Mutating a helical minibinder against a PadR family regulator

The starting design was a 70-residue minibinder that rested its first and third helices against a bacterial transcriptional regulator of the PadR family.

Target sequence: MFTMRRPSPQTATVLRALHERGPEWSHGYELCRALGLKAGTLYPILIRLADRNLVETAWEQEVPQGRPARHLYRLSTTGATFAATLPRPVGSDPTSPFTARPVLGEAGA

Starting design: NRMRELRRALIVAIRDQIYEAISRELRRKVRRLLRRAERGVRSEREIERMFEELDEIIEEIYAEWDAAAQ

Co-folded model of the target and the binder:
């Protein structure tokens, strides 16, 4: 138990959202929109989680024509284990802040 | 150190948008903001202002993405 100390509410929200996605990759912009977070809130959280090896980052492999590759984020195995230990919020927390559709570029269709 | 963490987060967030921006004009806006951030940011207040500028650019990027999807 030498991983991250108890996360802030916003950090817990990010961890839960990524945990709900399972192995799916998410774009930063999707996370901002789905969670109602500004870039100035979300990105420091993602950086801290990545530095602690709780979040993995990657680049889109197969991008639609006319778009550059984007950064993708998901929990690492360690991050998923940690997120699973978090208490569930009581009351008003949304359970599924965005659709669970796969990233089409990742699917290589 | 909180200042160093926020500076790094700002730079990563801005660089991330270079790859999200479709139009050459928006990529130029993002690159200009990136250069300002890389020259050094003197205070948390300045970082906050640059994140606010970035959020405005992100909204323009979302609009281009939405238009391209139509």
């Amino acid at each position: 138990m030498f991983t991250m100390r108890r996360p802030s509410p916003q950090t817990a929200t990010v961890l839960r959202a990524l945990h709900e996605r399972g192995p799916e990759w998410s774009h930063g912009y999707e996370l901002c929109r789905a969670l109602g977070l500004k870039a100035g809130t979300l990105y420091p959280i993602l950086i801290r989680l990545a530095d602690r090896n709780l979040v993995e980052t990657a680049w889109e492999q197969e991008v639609p024509q006319g778009r550059p590759a984007r950064h993708l984020y998901r929990l690492s195995t360690t991050g998923a284990t940690f997120a699973a230990t978090l208490p569930r919020p009581v009351g008003s927390d949304p359970t599924s802040p965005f659709t669970a559709r796969p990233v089409l570029g990742e699917a290589g269709a | 150190n909180r200042m160093r963490e926020l500076r790094r987060a700002l730079i990563v967030a801005i660089r991330d948008q270079i790859y999200e921006a479709i139009s050459r004009e928006l990529r130029r806006k993002v690159r200009r903001l990136l250069r300002r951030a890389e020259r050094g940011v003197r205070s948390e207040r300045e970082i906050e202002r640059m994140f606010e500028e970035l959020d405005e650019i992100i909204e323009e990027i979302y609009a281009e993405w939405d238009a391209a999807a139509q």

The binder's first helix ran across the target's helical residues Tyr43, Pro44, Ile47 and Arg48, then reached strand residues Trp59, His71 and Tyr73 and a neighbouring loop. Its third helix lay along target residues Lys38 to Gly40, Tyr29 and Arg33. All structures and binding effects described here were computed rather than measured. Each variant was built from, and compared with, the best design so far, called the working design.

The first variant, Asp16Lys, ranked far worse. Binder Asp16, in the first helix, had formed hydrogen bonds with the target's Tyr43, His71 and Tyr73, whereas the lysine variant could not be placed reliably on the target. A short carboxylate can accept hydrogen bonds from several directions, which a long, positively charged donor probably could not replace.

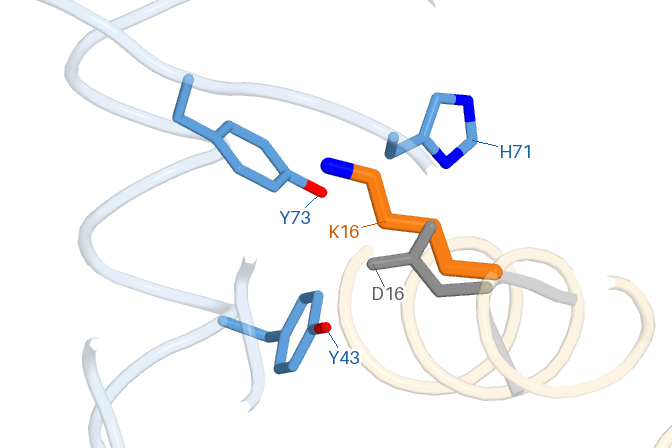
Asp16Lys near target Tyr43, His71 and Tyr73, with the variant laid onto the earlier pose, the old side chain gray, the new one orange and target residues blue. The close-ups each come from a single predicted structure, whose polar contacts are dashed; the text counts only contacts that most of the models share.

With Leu6Trp and Asp55Ala together, predicted affinity was far lower, and the binding arrangement became uncertain. Binder Leu6 had rested against target Pro44, while Asp55, in the third helix, had touched target Lys38 and hydrogen-bonded to the backbone of Ala39. Tryptophan may have been too bulky, and an alanine side chain cannot make that bond, but the two effects could not be separated.

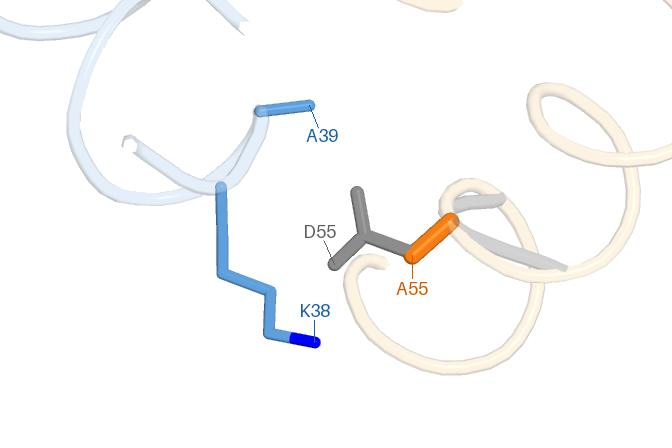
Asp55Ala near target Lys38 and Ala39, with the variant laid onto the earlier pose.

Tyr19Trp left the ranking about the same and was not kept. Toward the end of the first helix, the tyrosine had lain against target Trp59 and Pro68. Tryptophan retained only Pro68, and binder Gln17 lost its hydrogen bond to target Tyr43. The larger ring apparently offered no net advantage beside this loop.

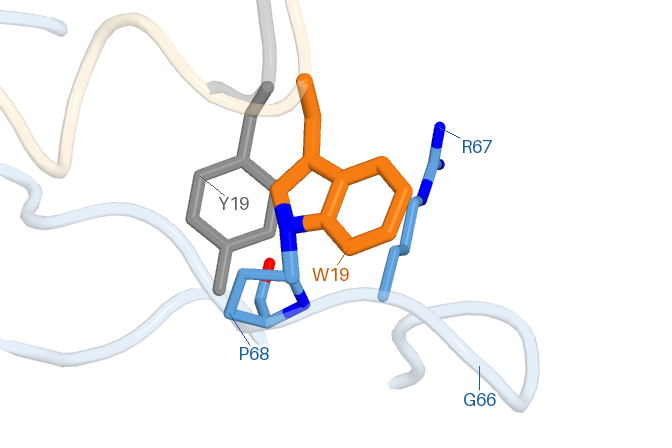
Tyr19Trp near target Gly66, Arg67 and Pro68, with the old binder laid onto the new pose.

Ala9Asp made the modelled interface deteriorate. The alanine, in the first helix, had nestled against target Tyr43 and Pro44. Aspartate kept Pro44, reached Ile47 and formed a salt bridge with Arg48, but left Tyr43. Binder Leu6 also lost touch with target Pro44, and Asp16 its packing against His71. The new ion pair seemingly could not pay for the disturbance along the helix.

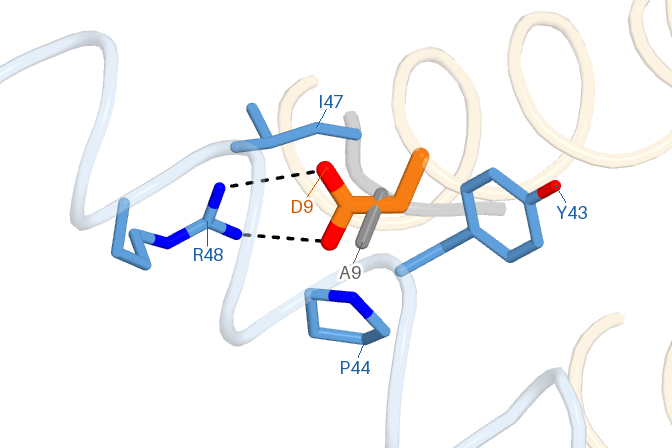
Ala9Asp among target Tyr43, Pro44, Ile47 and Arg48.

Ala9Val, a nonpolar mutation at the same site, ranked worse too. Valine kept both of alanine's partners and added target Ile47, yet the same Leu6 and Asp16 contacts disappeared, along with the salt bridge from binder Glu5 to target Arg48. Since a charged and an uncharged replacement caused similar losses, size was the likely problem: extra atoms here may have nudged the helix out of place.

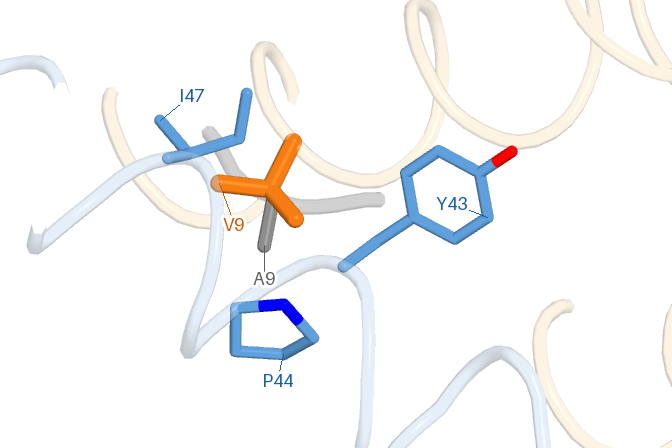
Ala9Val beside target Tyr43, Pro44 and Ile47.

Pairing Phe51Tyr with Leu54Tyr in the third helix gave a far lower predicted affinity. Binder Phe51 had covered target Ala39 and Gly40, and Leu54 had only grazed Ala39. No dependable complex emerged with the tyrosines. A hydroxyl may have been hard to bury against these small residues, or the added ring may have crowded them, so neither mutation could be singled out.

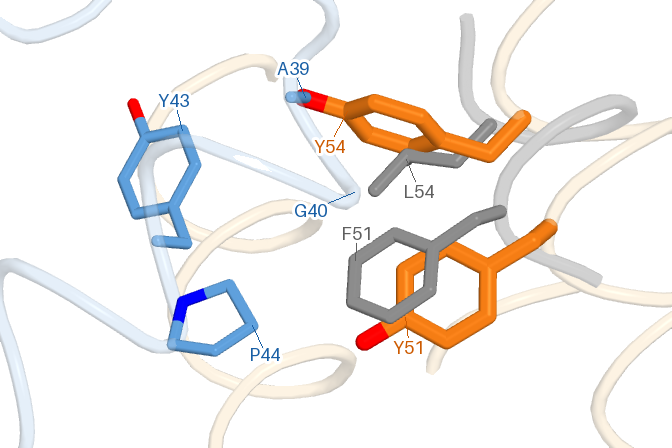
Phe51Tyr and Leu54Tyr near target Ala39, Gly40, Tyr43 and Pro44.

Asp55Tyr alone ranked far worse, with the binder's position left in doubt. It removed the carboxylate that had sat beside target Lys38 and bonded to the Ala39 backbone. Aspartate is well suited to accepting a hydrogen bond from an exposed backbone amide. Both variants that replaced it fared badly, consistent with that role, although only this one isolated the position.

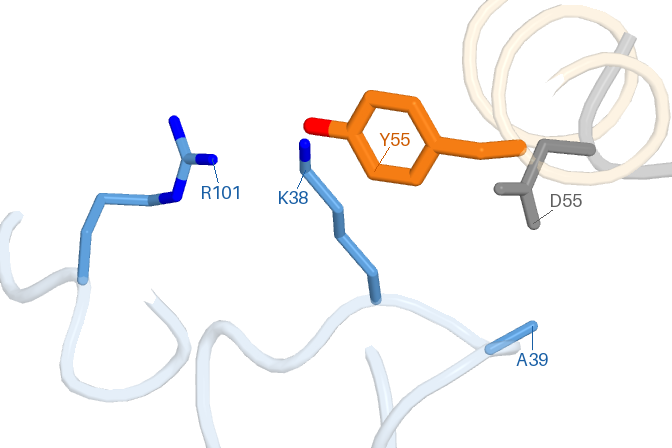
Asp55Tyr near target Lys38, Ala39 and Arg101.

On introducing Ala9Glu, the modelled interface deteriorated sharply. Where alanine had fitted against target Tyr43 and Pro44, glutamate yielded no trustworthy placement, even with the oppositely charged Arg48 nearby. Every larger residue tried here had done worse than alanine, suggesting that the helix passed too close to the target to make room.

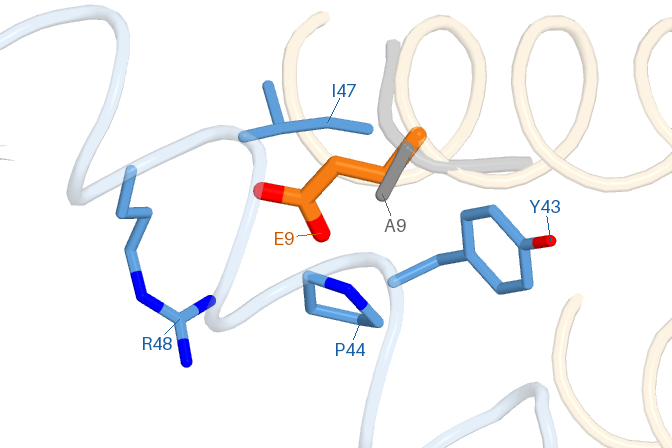
Ala9Glu near target Tyr43, Pro44, Ile47 and Arg48.

The combination of Ala13Leu and Gln17Glu ranked far worse. Both first-helix residues had faced target Tyr43, the alanine through nonpolar contact and the glutamine through a hydrogen bond, and the variant's binding mode was unresolved. Leucine may have overfilled the space, while glutamate removed a hydrogen-bond donor and put another negative charge next to binder Asp16. Either could have been responsible.

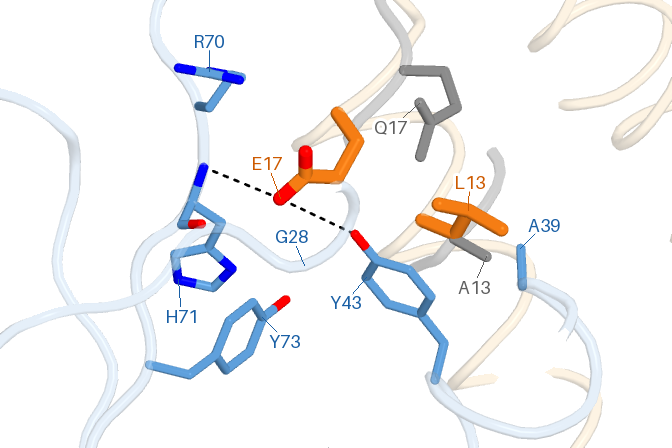
Ala13Leu and Gln17Glu near target Gly28, Ala39, Tyr43, Arg70, His71 and Tyr73.

Predicted affinity was essentially unchanged by Tyr19Glu with Tyr62Trp, and neither was retained. Glu19 exchanged target Trp59 and Pro68 for Arg70, but came close to the like-charged Glu60. In the third helix, Trp62 kept the tyrosine's contacts with target Tyr29 and Arg33 and added Cys32. Meanwhile, binder Val12 lost target Ile47, and Asp16 lost both its bond to and its packing against His71. Gains and losses may have cancelled.

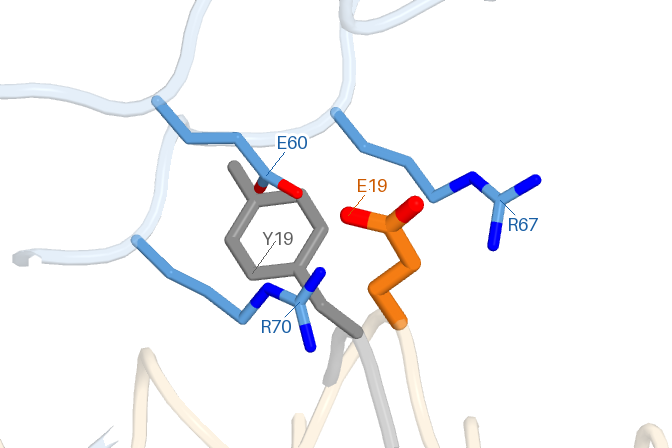
Tyr19Glu near target Glu60, Arg67 and Arg70, with the old binder laid onto the new pose.

Arg7Lys with Arg31Glu ranked about level with the working design and was set aside. These positions, in the binder's first and second helices, had no consistent contact with the target before or after, which probably explained why even a charge reversal mattered little. Binder Gln17 lost its hydrogen bond to target Tyr43, again without an evident cost.

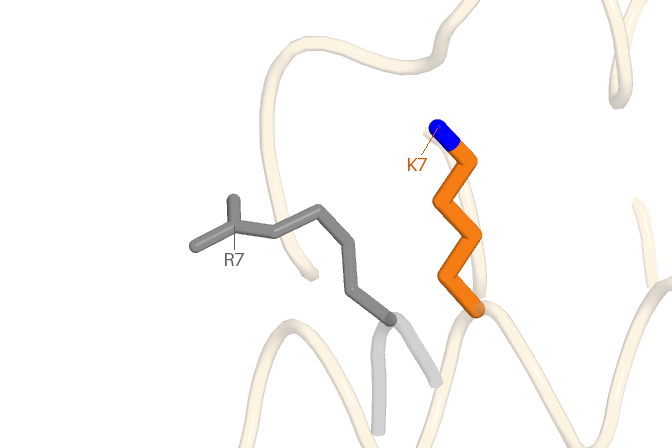
Arg7Lys, with no target residue close enough to be drawn.

With Ile58Met, the modelled interface improved, and this variant became the working design. The isoleucine, in the third helix, had only brushed target Ala39, whereas methionine settled against Cys32. Its longer, unbranched and flexible side chain plausibly reached a nonpolar surface that isoleucine could not.

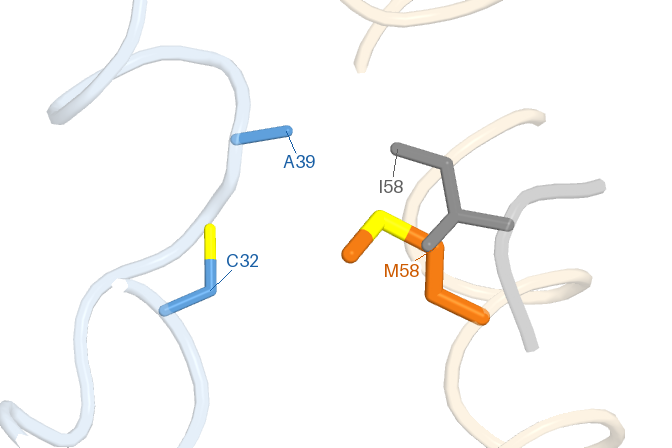
Ile58Met beside target Cys32 and Ala39.

Val12Pro lowered predicted affinity. In the updated working design, the valine had sat against target Tyr43 and His71, and proline scarcely reached either. Binder Arg8 gained contact with target Ile47, but Leu6 lost Pro44. Proline lacks the backbone hydrogen-bond donor that a helix needs, so it may have distorted the first helix as well as loosening the local fit.

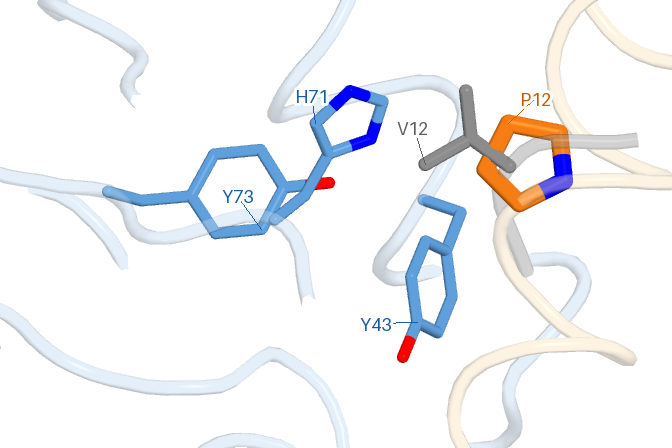
Val12Pro near target Tyr43, His71 and Tyr73.

The Phe51Lys variant ranked far worse, and its position on the target could not be established. The binder's phenylalanine had spread over target Ala39 and Gly40, whose minimal side chains let a flat ring approach closely. Lysine offered a flexible chain with a charge that is costly to bury. Together with the earlier tyrosine pair, this suggested a preference for a wholly nonpolar ring.

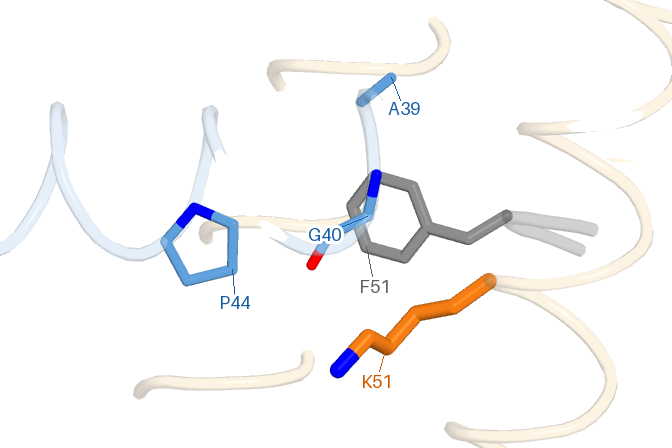
Phe51Lys near target Ala39, Gly40 and Pro44.

Glu20Ser made no appreciable difference to predicted affinity and was not adopted. In the working design, this first-helix glutamate had touched target Tyr29 and formed a salt bridge with Arg70. Serine lost the bridge and made only glancing contact with Tyr29. The ion pair apparently contributed little, perhaps because water competes well for charges at an interface's edge.

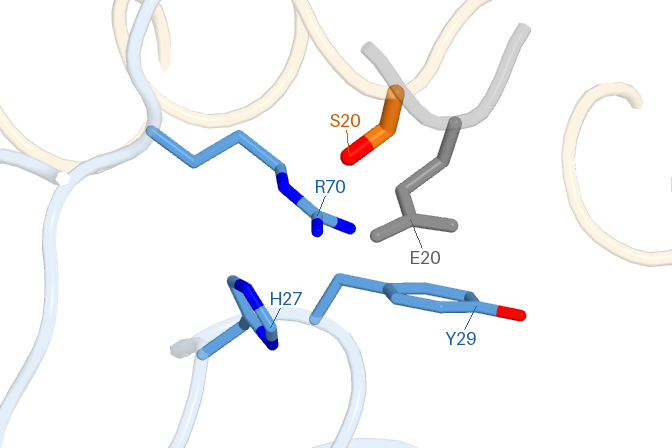
Glu20Ser near target His27, Tyr29 and Arg70.

Trp65Lys ranked better and was carried forward alongside Met58. Near the end of the third helix, the tryptophan had by now only skimmed target Tyr29 and Arg33, while lysine made firmer contact with Tyr29. Lysine can lay its hydrocarbon stem along an aromatic ring and leave its charge in water, which may have suited this site more than a large, poorly engaged ring.

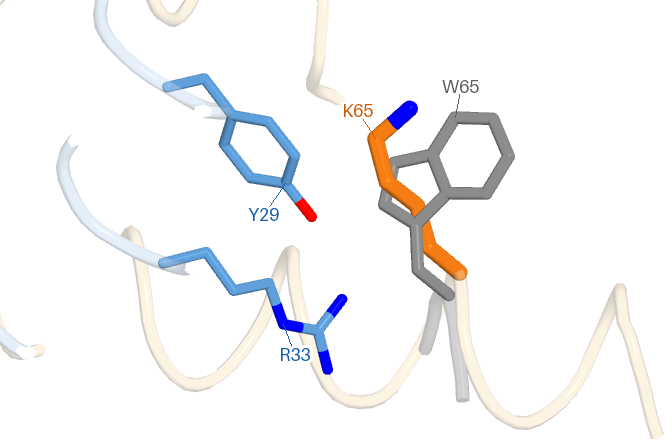
Trp65Lys beside target Tyr29 and Arg33.

Arg15Tyr with Ile47Val raised predicted affinity, and both entered the working design. Binder Arg15, in the first helix, had lacked a lasting partner, whereas Tyr15 lay against target Trp59 and Pro68, natural partners for an aromatic ring. Binder position 47, in the third helix, made no regular contact with the target as either residue. Binder Asp16 shifted its packing from target Tyr43 to His71, and Tyr19 gained a hydrogen bond to Arg70. The new ring offered the more direct explanation, but it was never tested without Val47.

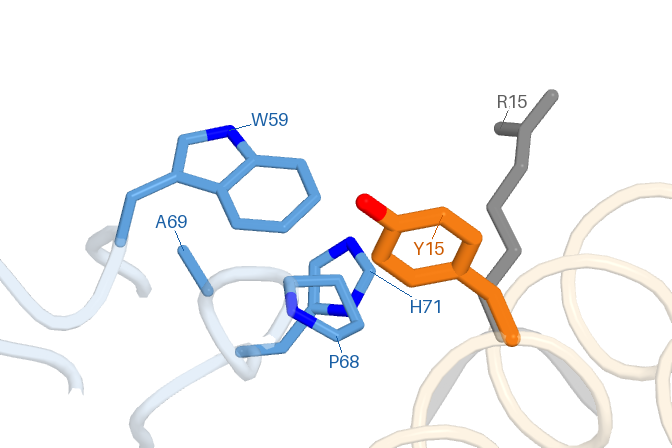
Arg15Tyr near target Trp59, Pro68, Ala69 and His71.

That variant was the best overall, carrying Arg15Tyr, Ile47Val, Ile58Met and Trp65Lys. It ranked far better than the starting design, and its interface was predicted with confidence.

Final design: NRMRELRRALIVAIYDQIYEAISRELRRKVRRLLRRAERGVRSEREVERMFEELDEIMEEIYAEKDAAAQ

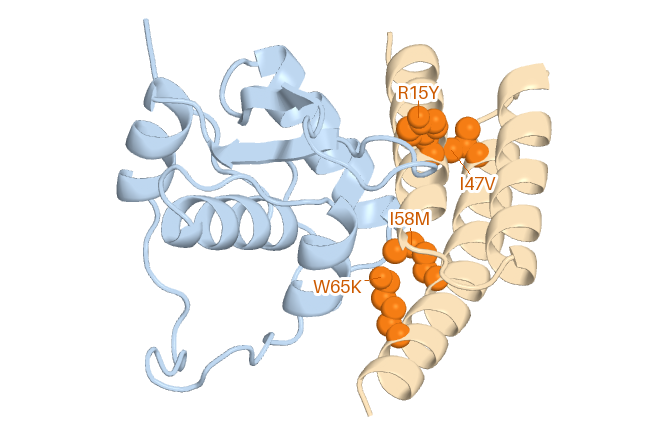
The whole final complex, with the target pale blue, the binder pale orange and side chains that differ from the start as orange spheres.

For this target, the predictions favored a closely seated, unbroken first helix. They favored a tiny side chain at binder position 9, against target Tyr43 and Pro44, and aspartate at 16, hydrogen-bonding to Tyr43 and His71. Valine at 12 filled the space beside those last two residues. On the third helix, they favored a nonpolar ring at 51 over target Ala39 and Gly40, and aspartate at 55 for the Ala39 backbone. Binder Leu6 and Ala13 also lay in the interface, though neither was tested alone.

The predicted gains came around this core: flexible methionine at 58 reaching target Cys32, lysine at 65 along Tyr29 and, less certainly, tyrosine at 15 against Trp59 and Pro68. Binder positions 19 and 20 were comparatively tolerant. The predictions argued against bulk at 9, proline at 12, positive charge at 16 or 51, and a large ring at 55, and against gaining a contact or salt bridge at the expense of the helix's close fit.